The target is a DUF6924 domain-containing protein from Micromonosporaceae.

Target sequence: MIALPETWCVPVVRGDFRDDGVWERLKQEIASPTDEGFVAGVEFVEDRALIGLGAVAIAAGYPRAYPGRYRHPVVFVVDAVTVAMPEHPLLVVNLNEGVGTGPFRALPRQVQSIENNLSIANMDFFEFARATDPDGVFRGF

Starting nanobody binder, numbered sequentially along the chain: QLQLVESGGGLVQAGGSMRLSCAASRNIDFIYMGWHRQAPGKQRELVAKILGDRTNYADSVKGRFTISRDNTKNTVYLQMNSLKVEDTAVYYCAAYESVSNLRYWGQGTQVTVSS

The two are predicted to dock like this:
């Protein structure tokens, strides 16, 4: 089993290394403050050993804190789908237990809202997952 | 580059208080800032972190330590109250800048809590 590294902030994992340009643009977009002046609490992880991992493998490999909680509520993944699609939707992986635990997709500009609301426990993962468009991509409420 | 300089460490009796400061060489408005510590023979561990107004603490220090920032002085503080011998460690100021994906460390300041 491949373990994800511990991170200081919510991880954004590079799961596809075919296009450095897309990766660099996504990092800049995600790390930049929103128009409202909010910033995502994220940390970018580039480890080629993580290439091609799906949501289940990522969640299983993430370090747990005592008493059995993950350190972060969520992981974002820039995978092959993200790179290939024009809007570059990230895979959003739930690290919390509970109803609606399956992953969904989200636009890069939505990372800040998802990270902040999950990190402060203002919203639950399923609230974003059920608000996705018919194509499975969360574009905002 | 971002430089971090810690100050305020020293010797204190158990039950006492101490405030650490970390001066940053440039603006820290959108930078993760934190305090980590390393006790002898132990791995370095997160103590407290701050990003904007959001703060988090290690369980071992909750209710006793407070992290804060003054963006006009580019300075982060760690107020440590009700100190225990177990808090003895070298305390490091740390920063992570998502835009550059770079981590920065100060040189550390020794905190020694005597019984």
């Amino acid at each position: 089993m491949i373990a994800l590294p511990e991170t200081w902030c919510v991880p954004v994992v590079r799961g596809d290394f075919r296009d450095d340009g897309v990766w660099e643009r996504l990092k800049q977009e995600i790390a930049s403050p929103t128009d409202e002046g909010f910033v995502a609490g994220v940390e970018f992880v580039e480890d080629r050993a993580l290439i091609g991992l799906g949501a289940v493998a990522i969640a299983a490999g993430y370090p747990r804190a005592y008493p059995g909680r993950y350190r972060h509520p969520v992981v974002f993944v820039v995978d092959a789908v993200t790179v290939a699609m024009p809007e570059h939707p990230l895979l959003v992986v739930n690290l919390n237990e509970g109803v609606g635990t399956g992953p969904f997709r989200a636009l890069p500009r939505q990372v800040q809202s998802i990270e902040n609301n999950l990190s402060i426990a203002n919203m639950d993962f399923f609230e974003f997952a059920r608000a996705t468009d018919p194509d499975g991509v969360f574009r905002g409420f | 580059q971002l430089q971090l300089v810690e100050s305020g460490g020293g010797l204190v009796q158990a039950g006492g208080s101490m405030r650490l400061s970390c001066a940053a060489s440039r603006n820290i408005d959108f930078i993760y800032m934190g305090w980590h510590r390393q006790a002898p023979g132990k791995q370095r561990e997160l103590v407290a972190k701050i990003l904007g107004d959001r703060t988090n603490y290690a369980d071992s220090v909750k209710g006793r330590f407070t992290i804060s920032r003054d963006n006009t002085k580019n300075t982060v503080y760690l107020q440590m109250n009700s100190l225990k011998v177990e808090d003895t460690a070298v305390y490091y100021c740390a920063a992570y800048e998502s835009v550059s994906n770079l981590r920065y460390w100060g040189q550390g300041t020794q905190v020694t809590v005597s019984s």

All structures and outcomes here come from computation, and none has been measured by experiment.

## Mutant 1: R103F

R103F may render the binder less potent than the starting design in predicted binding. In the binder's CDR3, R103 lies against target W8 and forms a salt bridge with target E43. Phenylalanine touches both but has no charge to pair with the glutamate, which likely explains the drop. Binder W105 also loses target W8, although binder Y32 gains contact with target G41 and binder K49 settles against W8.

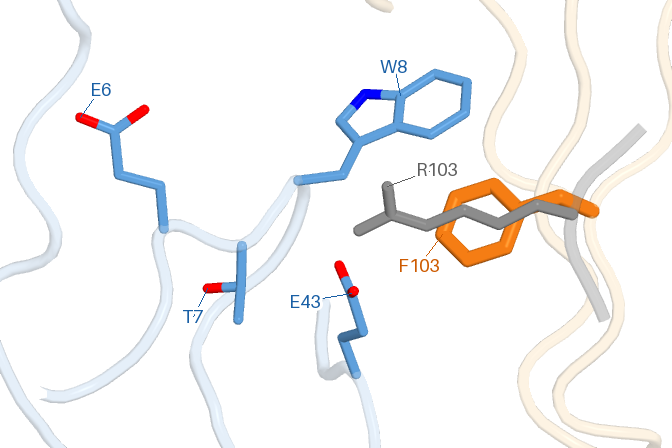
R103F beside target W8 and E43, with the old side chain gray, the new one orange and target residues blue. In every panel, a dashed line is a polar contact in that particular model; the text goes by what most predictions agree on, which may be fewer bonds.

## Mutant 2: R103S

For binding to the target, R103S is predicted to be highly detrimental. The complex cannot be modelled reliably, so the new contacts are unknown. Serine is short and neutral, and presumably neither covers target W8 nor pairs with target E43.

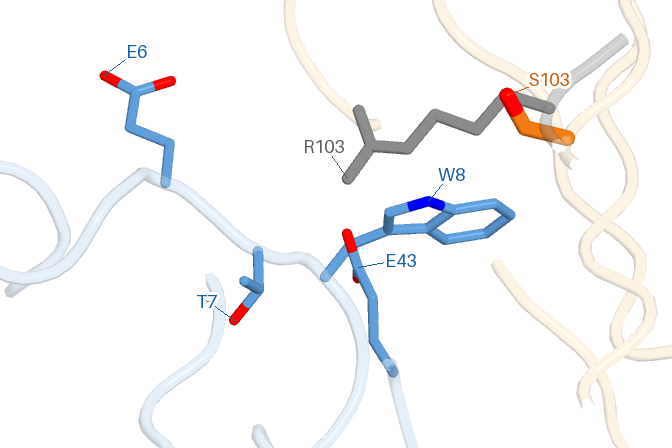
R103S with target E6, T7, W8 and E43.

## Mutant 3: R103W

The R103W mutant's predicted affinity sinks far below that of the starting design. No dependable binding arrangement emerges, which suggests that even a large aromatic surface near target W8 cannot replace arginine's charge.

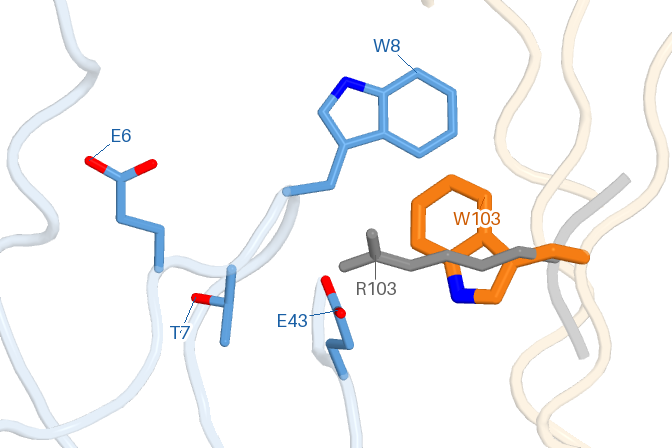
R103W with target E6, T7, W8 and E43.

## Mutant 4: K49V

K49V is expected to render the binder less potent than the starting design. In CDR2, binder K49 hydrogen-bonds to the backbone of target W8. Valine is shorter, has no side-chain donor and makes no lasting contact. Binder R54 also loses its hydrogen bond to target N116, so both losses may contribute.

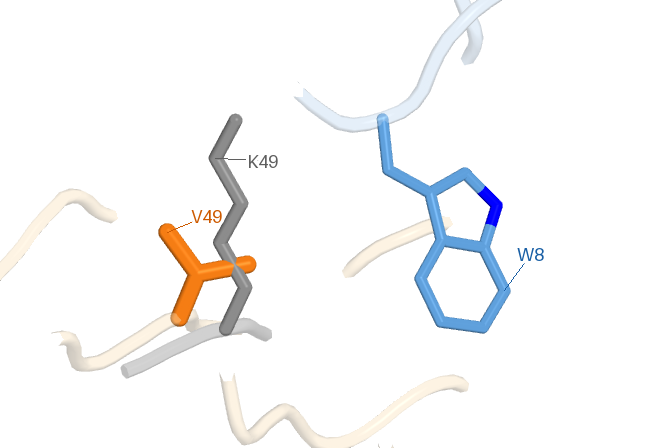
K49V beside target W8.

## Mutant 5: S98Y

For modelled binding, S98Y is strongly detrimental. Binder S98, in CDR3, hydrogen-bonds to the backbone of target V42, whereas the mutant cannot be placed on the target with any certainty. A tyrosine ring may be too bulky so close to the target's main chain.

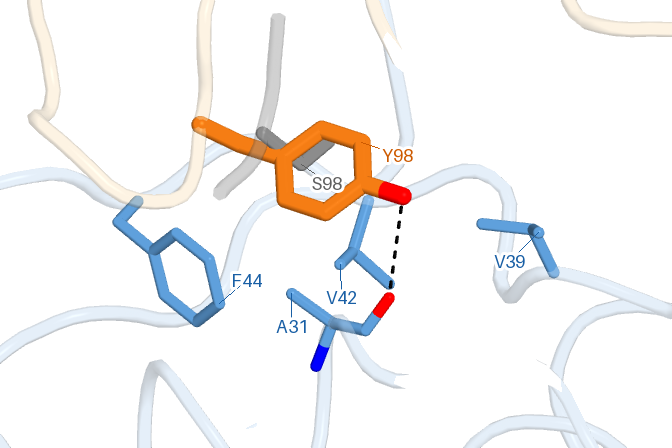
S98Y with target A31, V39, V42 and F44.

## Mutant 6: N101Y

The N101Y mutant's computed affinity falls far below that of the starting design, still the best design so far. Binder N101, in CDR3, only grazes target F44, yet tyrosine leaves no trustworthy model of the complex. Crowding is possible, but so light a contact does not explain the loss.

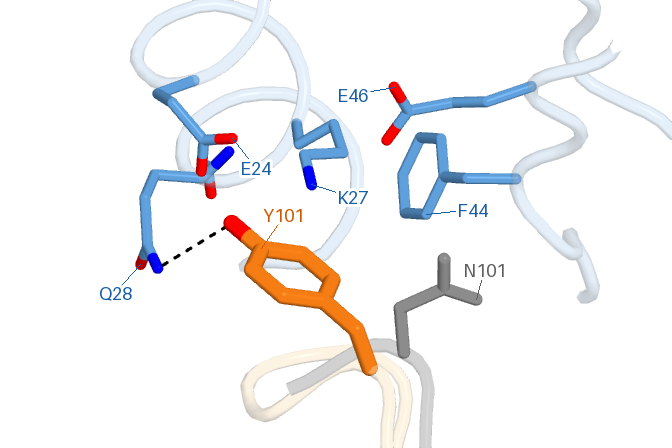
N101Y with target E24, K27, Q28, F44 and E46.

## Mutant 7: G52N

G52N may render the binder more potent than the starting design, according to the prediction. Glycine at this CDR2 position has no stable contact, while asparagine hydrogen-bonds to the backbone of target V39. Its small amide plausibly adds an anchor on that target loop. G52N is carried forward.

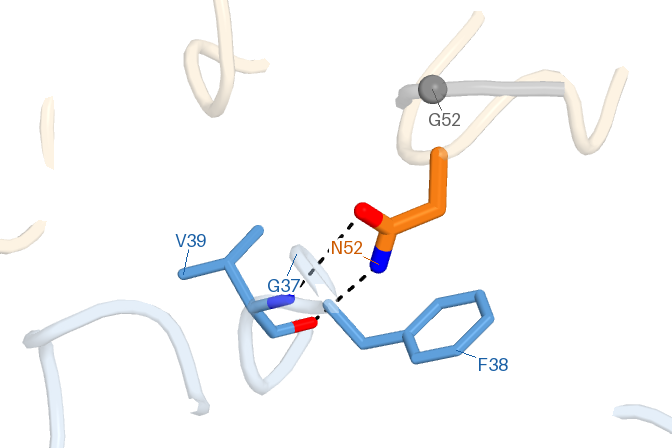
G52N beside target G37, F38 and V39.

## Mutant 8: N52F

For predicted binding, N52F is highly detrimental compared with the G52N design. Phenylalanine rests against target V39 but gives up the hydrogen bond to its backbone. This part of the target seems to favor a compact polar partner over a hydrophobic ring, and binder N52 stays.

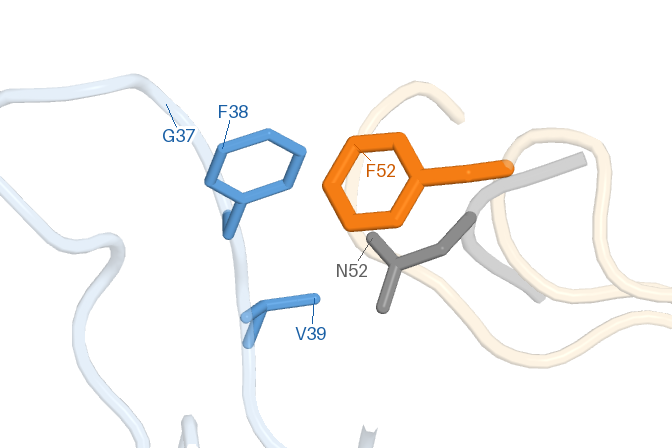
N52F beside target G37, F38 and V39.

## Mutant 9: R103L

The R103L mutant's predicted affinity sinks far below that of the best design so far. Arginine's contacts with target W8 and E43 give way to an uncertain binding mode. Leucine could offer the tryptophan a hydrophobic surface, but it cannot form the salt bridge.

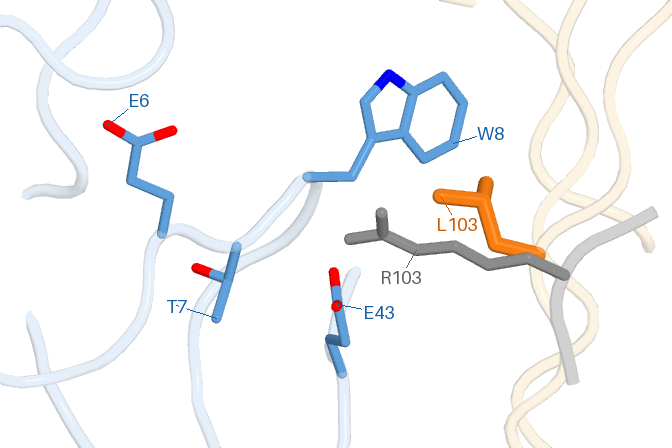
R103L with target E6, T7, W8 and E43.

## Mutant 10: V99R

V99R is expected to leave the binder about as potent as the best design so far. This CDR3 residue hydrogen-bonds to target Q28 through its own backbone both before and after the edit, which may be why the side chain matters little. Binder N56 gains contact with target Y70 without evident benefit, and the edit is not kept.

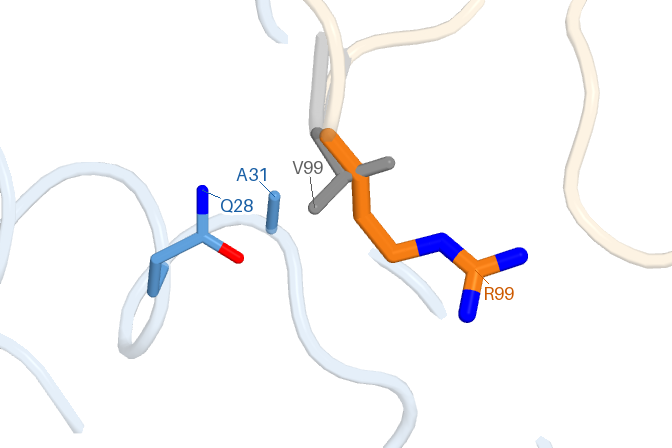
V99R beside target Q28 and A31.

## Mutant 11: L102T

For binding to the target, L102T is predicted to be beneficial. It puts a smaller, more polar side chain in CDR3, but neither residue engages the target consistently, so the contacts do not explain the gain. The best design so far now carries G52N and L102T.

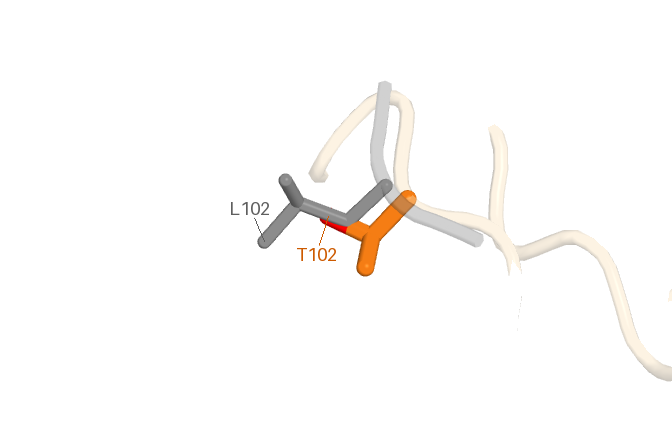
L102T, with no target residue near enough to draw.

## Mutant 12: R103T

The R103T mutant's modelled affinity drops far below that of the best design so far. Threonine loses the salt bridge to target E43 and only brushes target W8, and the binder shifts. Binder Y32 and W105 lose W8, and binder N101 loses the hydrogen bond it has by now formed with the backbone of target F44. New contacts from binder Y32 to target G41 and binder K49 to W8 do not compensate. Arginine appears to help hold the surrounding interface in place.

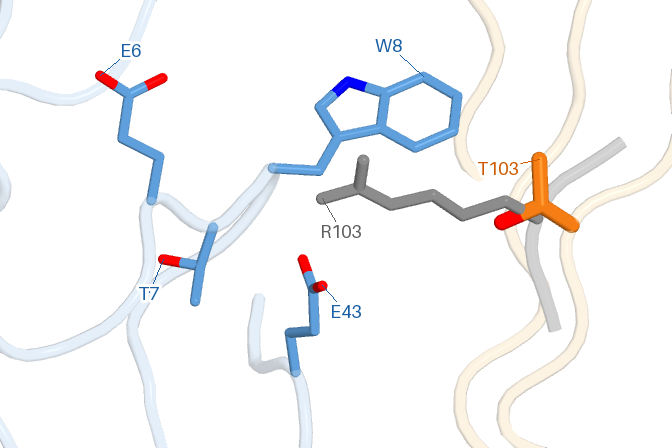
R103T with target E6, T7, W8 and E43.

## Mutant 13: N56D

N56D may render the binder more potent in predicted binding than the best design so far. The edit adds a negative charge to CDR2 with little change in shape. Neither residue holds a persistent target contact, so the contacts leave the gain unexplained. N56D is carried forward with G52N and L102T.

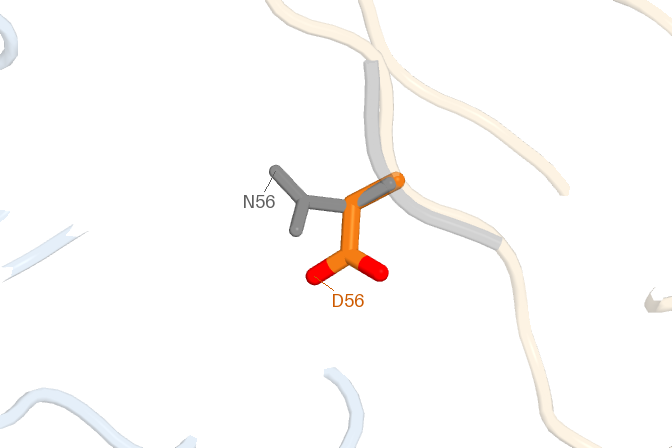
N56D, with no target residue near enough to draw.

## Mutant 14: V99A

For computed binding, V99A is roughly neutral. In the best design so far, binder V99 only skims target A31, and alanine does the same. Together with V99R, this suggests that the position tolerates quite different side chains. Valine stays.

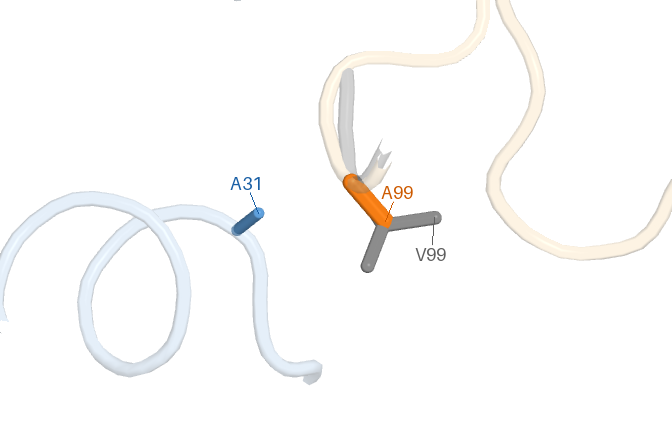
V99A beside target A31.

## Mutant 15: A95N

The A95N mutant's predicted affinity sinks far below that of the best design so far. Either residue at this CDR3 position has only marginal contact with target W8, and the changes appear elsewhere. Binder F30 loses target P33 and V39, and binder R54 loses its hydrogen bond to target N116, while binder Y96 gains target C9. The larger, polar side chain may disturb how the binder's loops sit.

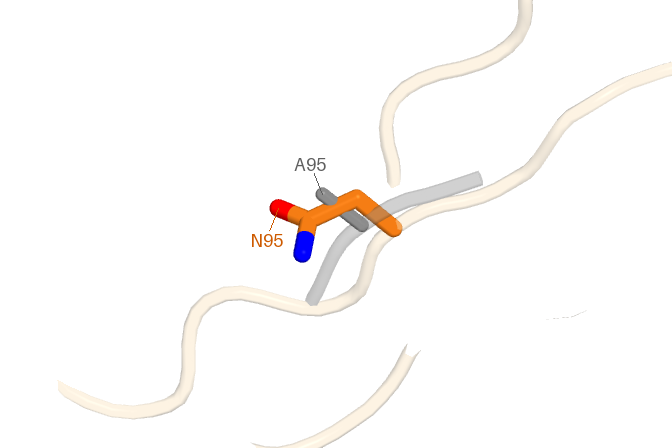
A95N, with no target residue near enough to draw.

## Mutant 16: Y96M

Y96M is expected to render the binder less potent than the best design so far. In CDR3, binder Y96 lies against target W8 and E43 and hydrogen-bonds to the backbone of target F44. Methionine keeps the packing and adds target C9, while binder S98 regains its bond to the backbone of target V42. The bond to F44 disappears, however, and that is the likely cost.

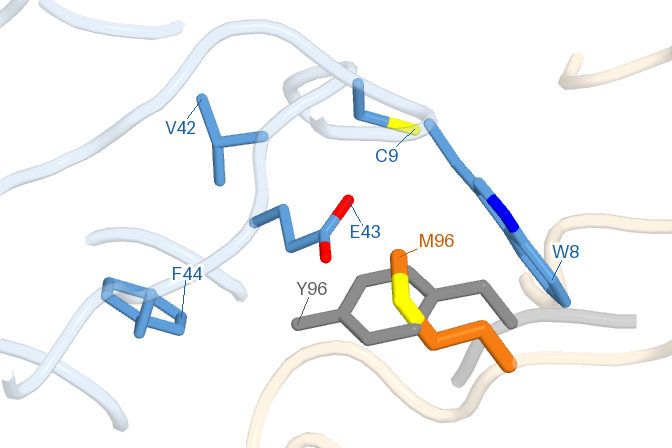
Y96M with target W8, C9, V42, E43 and F44.

## Mutant 17: R103K

For binding to the target, R103K is predicted to be about neutral. Lysine preserves both the contact with target W8 and the salt bridge to target E43, and the backbone of binder V99 recovers its hydrogen bond to target Q28. This supports the inference that the position needs a long, positively charged side chain. Arginine is retained.

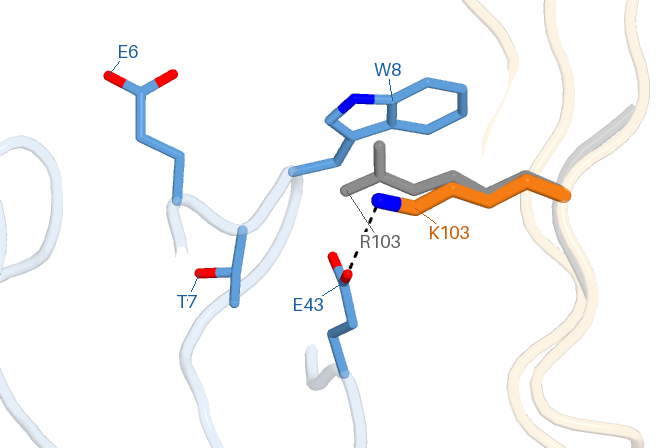
R103K with target E6, T7, W8 and E43.

## Mutant 18: R103F

The R103F mutant's computed affinity, now with G52N, L102T and N56D present, falls far below that of the best design so far. Phenylalanine again touches target W8 and E43 without a salt bridge, and binder W105 again loses W8. This time binder N52 and R54 also lose their hydrogen bonds to target V39 and N116, respectively, which may account for the larger penalty.

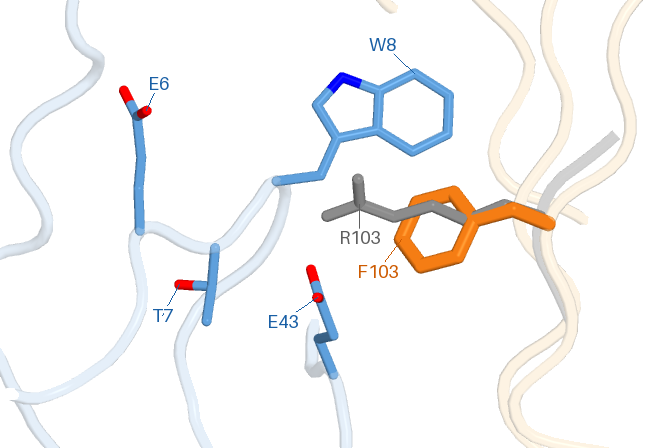
R103F with target E6, T7, W8 and E43.

## The overall best design

The best design combines G52N, L102T and N56D. Its predicted binding is far better than that of the starting design, and its interface is modelled with confidence.

Final sequence: QLQLVESGGGLVQAGGSMRLSCAASRNIDFIYMGWHRQAPGKQRELVAKILNDRTDYADSVKGRFTISRDNTKNTVYLQMNSLKVEDTAVYYCAAYESVSNTRYWGQGTQVTVSS

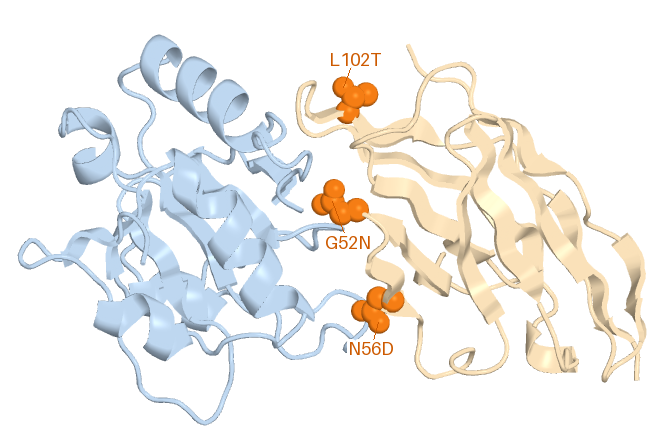
The whole final complex, with the target pale blue, the binder pale orange and the side chains from G52N, L102T and N56D as orange spheres.

## What this target wants from a binder

The predictions favor a binder that surrounds target W8 and pairs a positive charge with target E43. Binder Y32, H36, A94, Y96, R103 and W105 gather around the tryptophan. Binder position 103 does best with arginine or lysine, whose long chains lie along W8 and end in a charge. At binder position 96, tyrosine is favored over methionine, probably because it adds a hydrogen bond to the backbone of target F44, which binder N101 also engages.

Around target V39, the models favor hydrophobic contact from binder F30 and L51, with a small hydrogen-bonding residue, asparagine, at position 52. Binder R54 extends the interface through a salt bridge to target E115 and a hydrogen bond to target N116, though edits there are untested. Binder T102 and D56 are favored for reasons the contacts do not reveal, and position 99 accepts valine, alanine or arginine.

The predictions argue against uncharged residues at binder position 103 and against the aromatic replacements tried at 52, 98 and 101. They also favor keeping binder A95 over asparagine and K49 over valine, even though neither is among the main contacts of the final interface.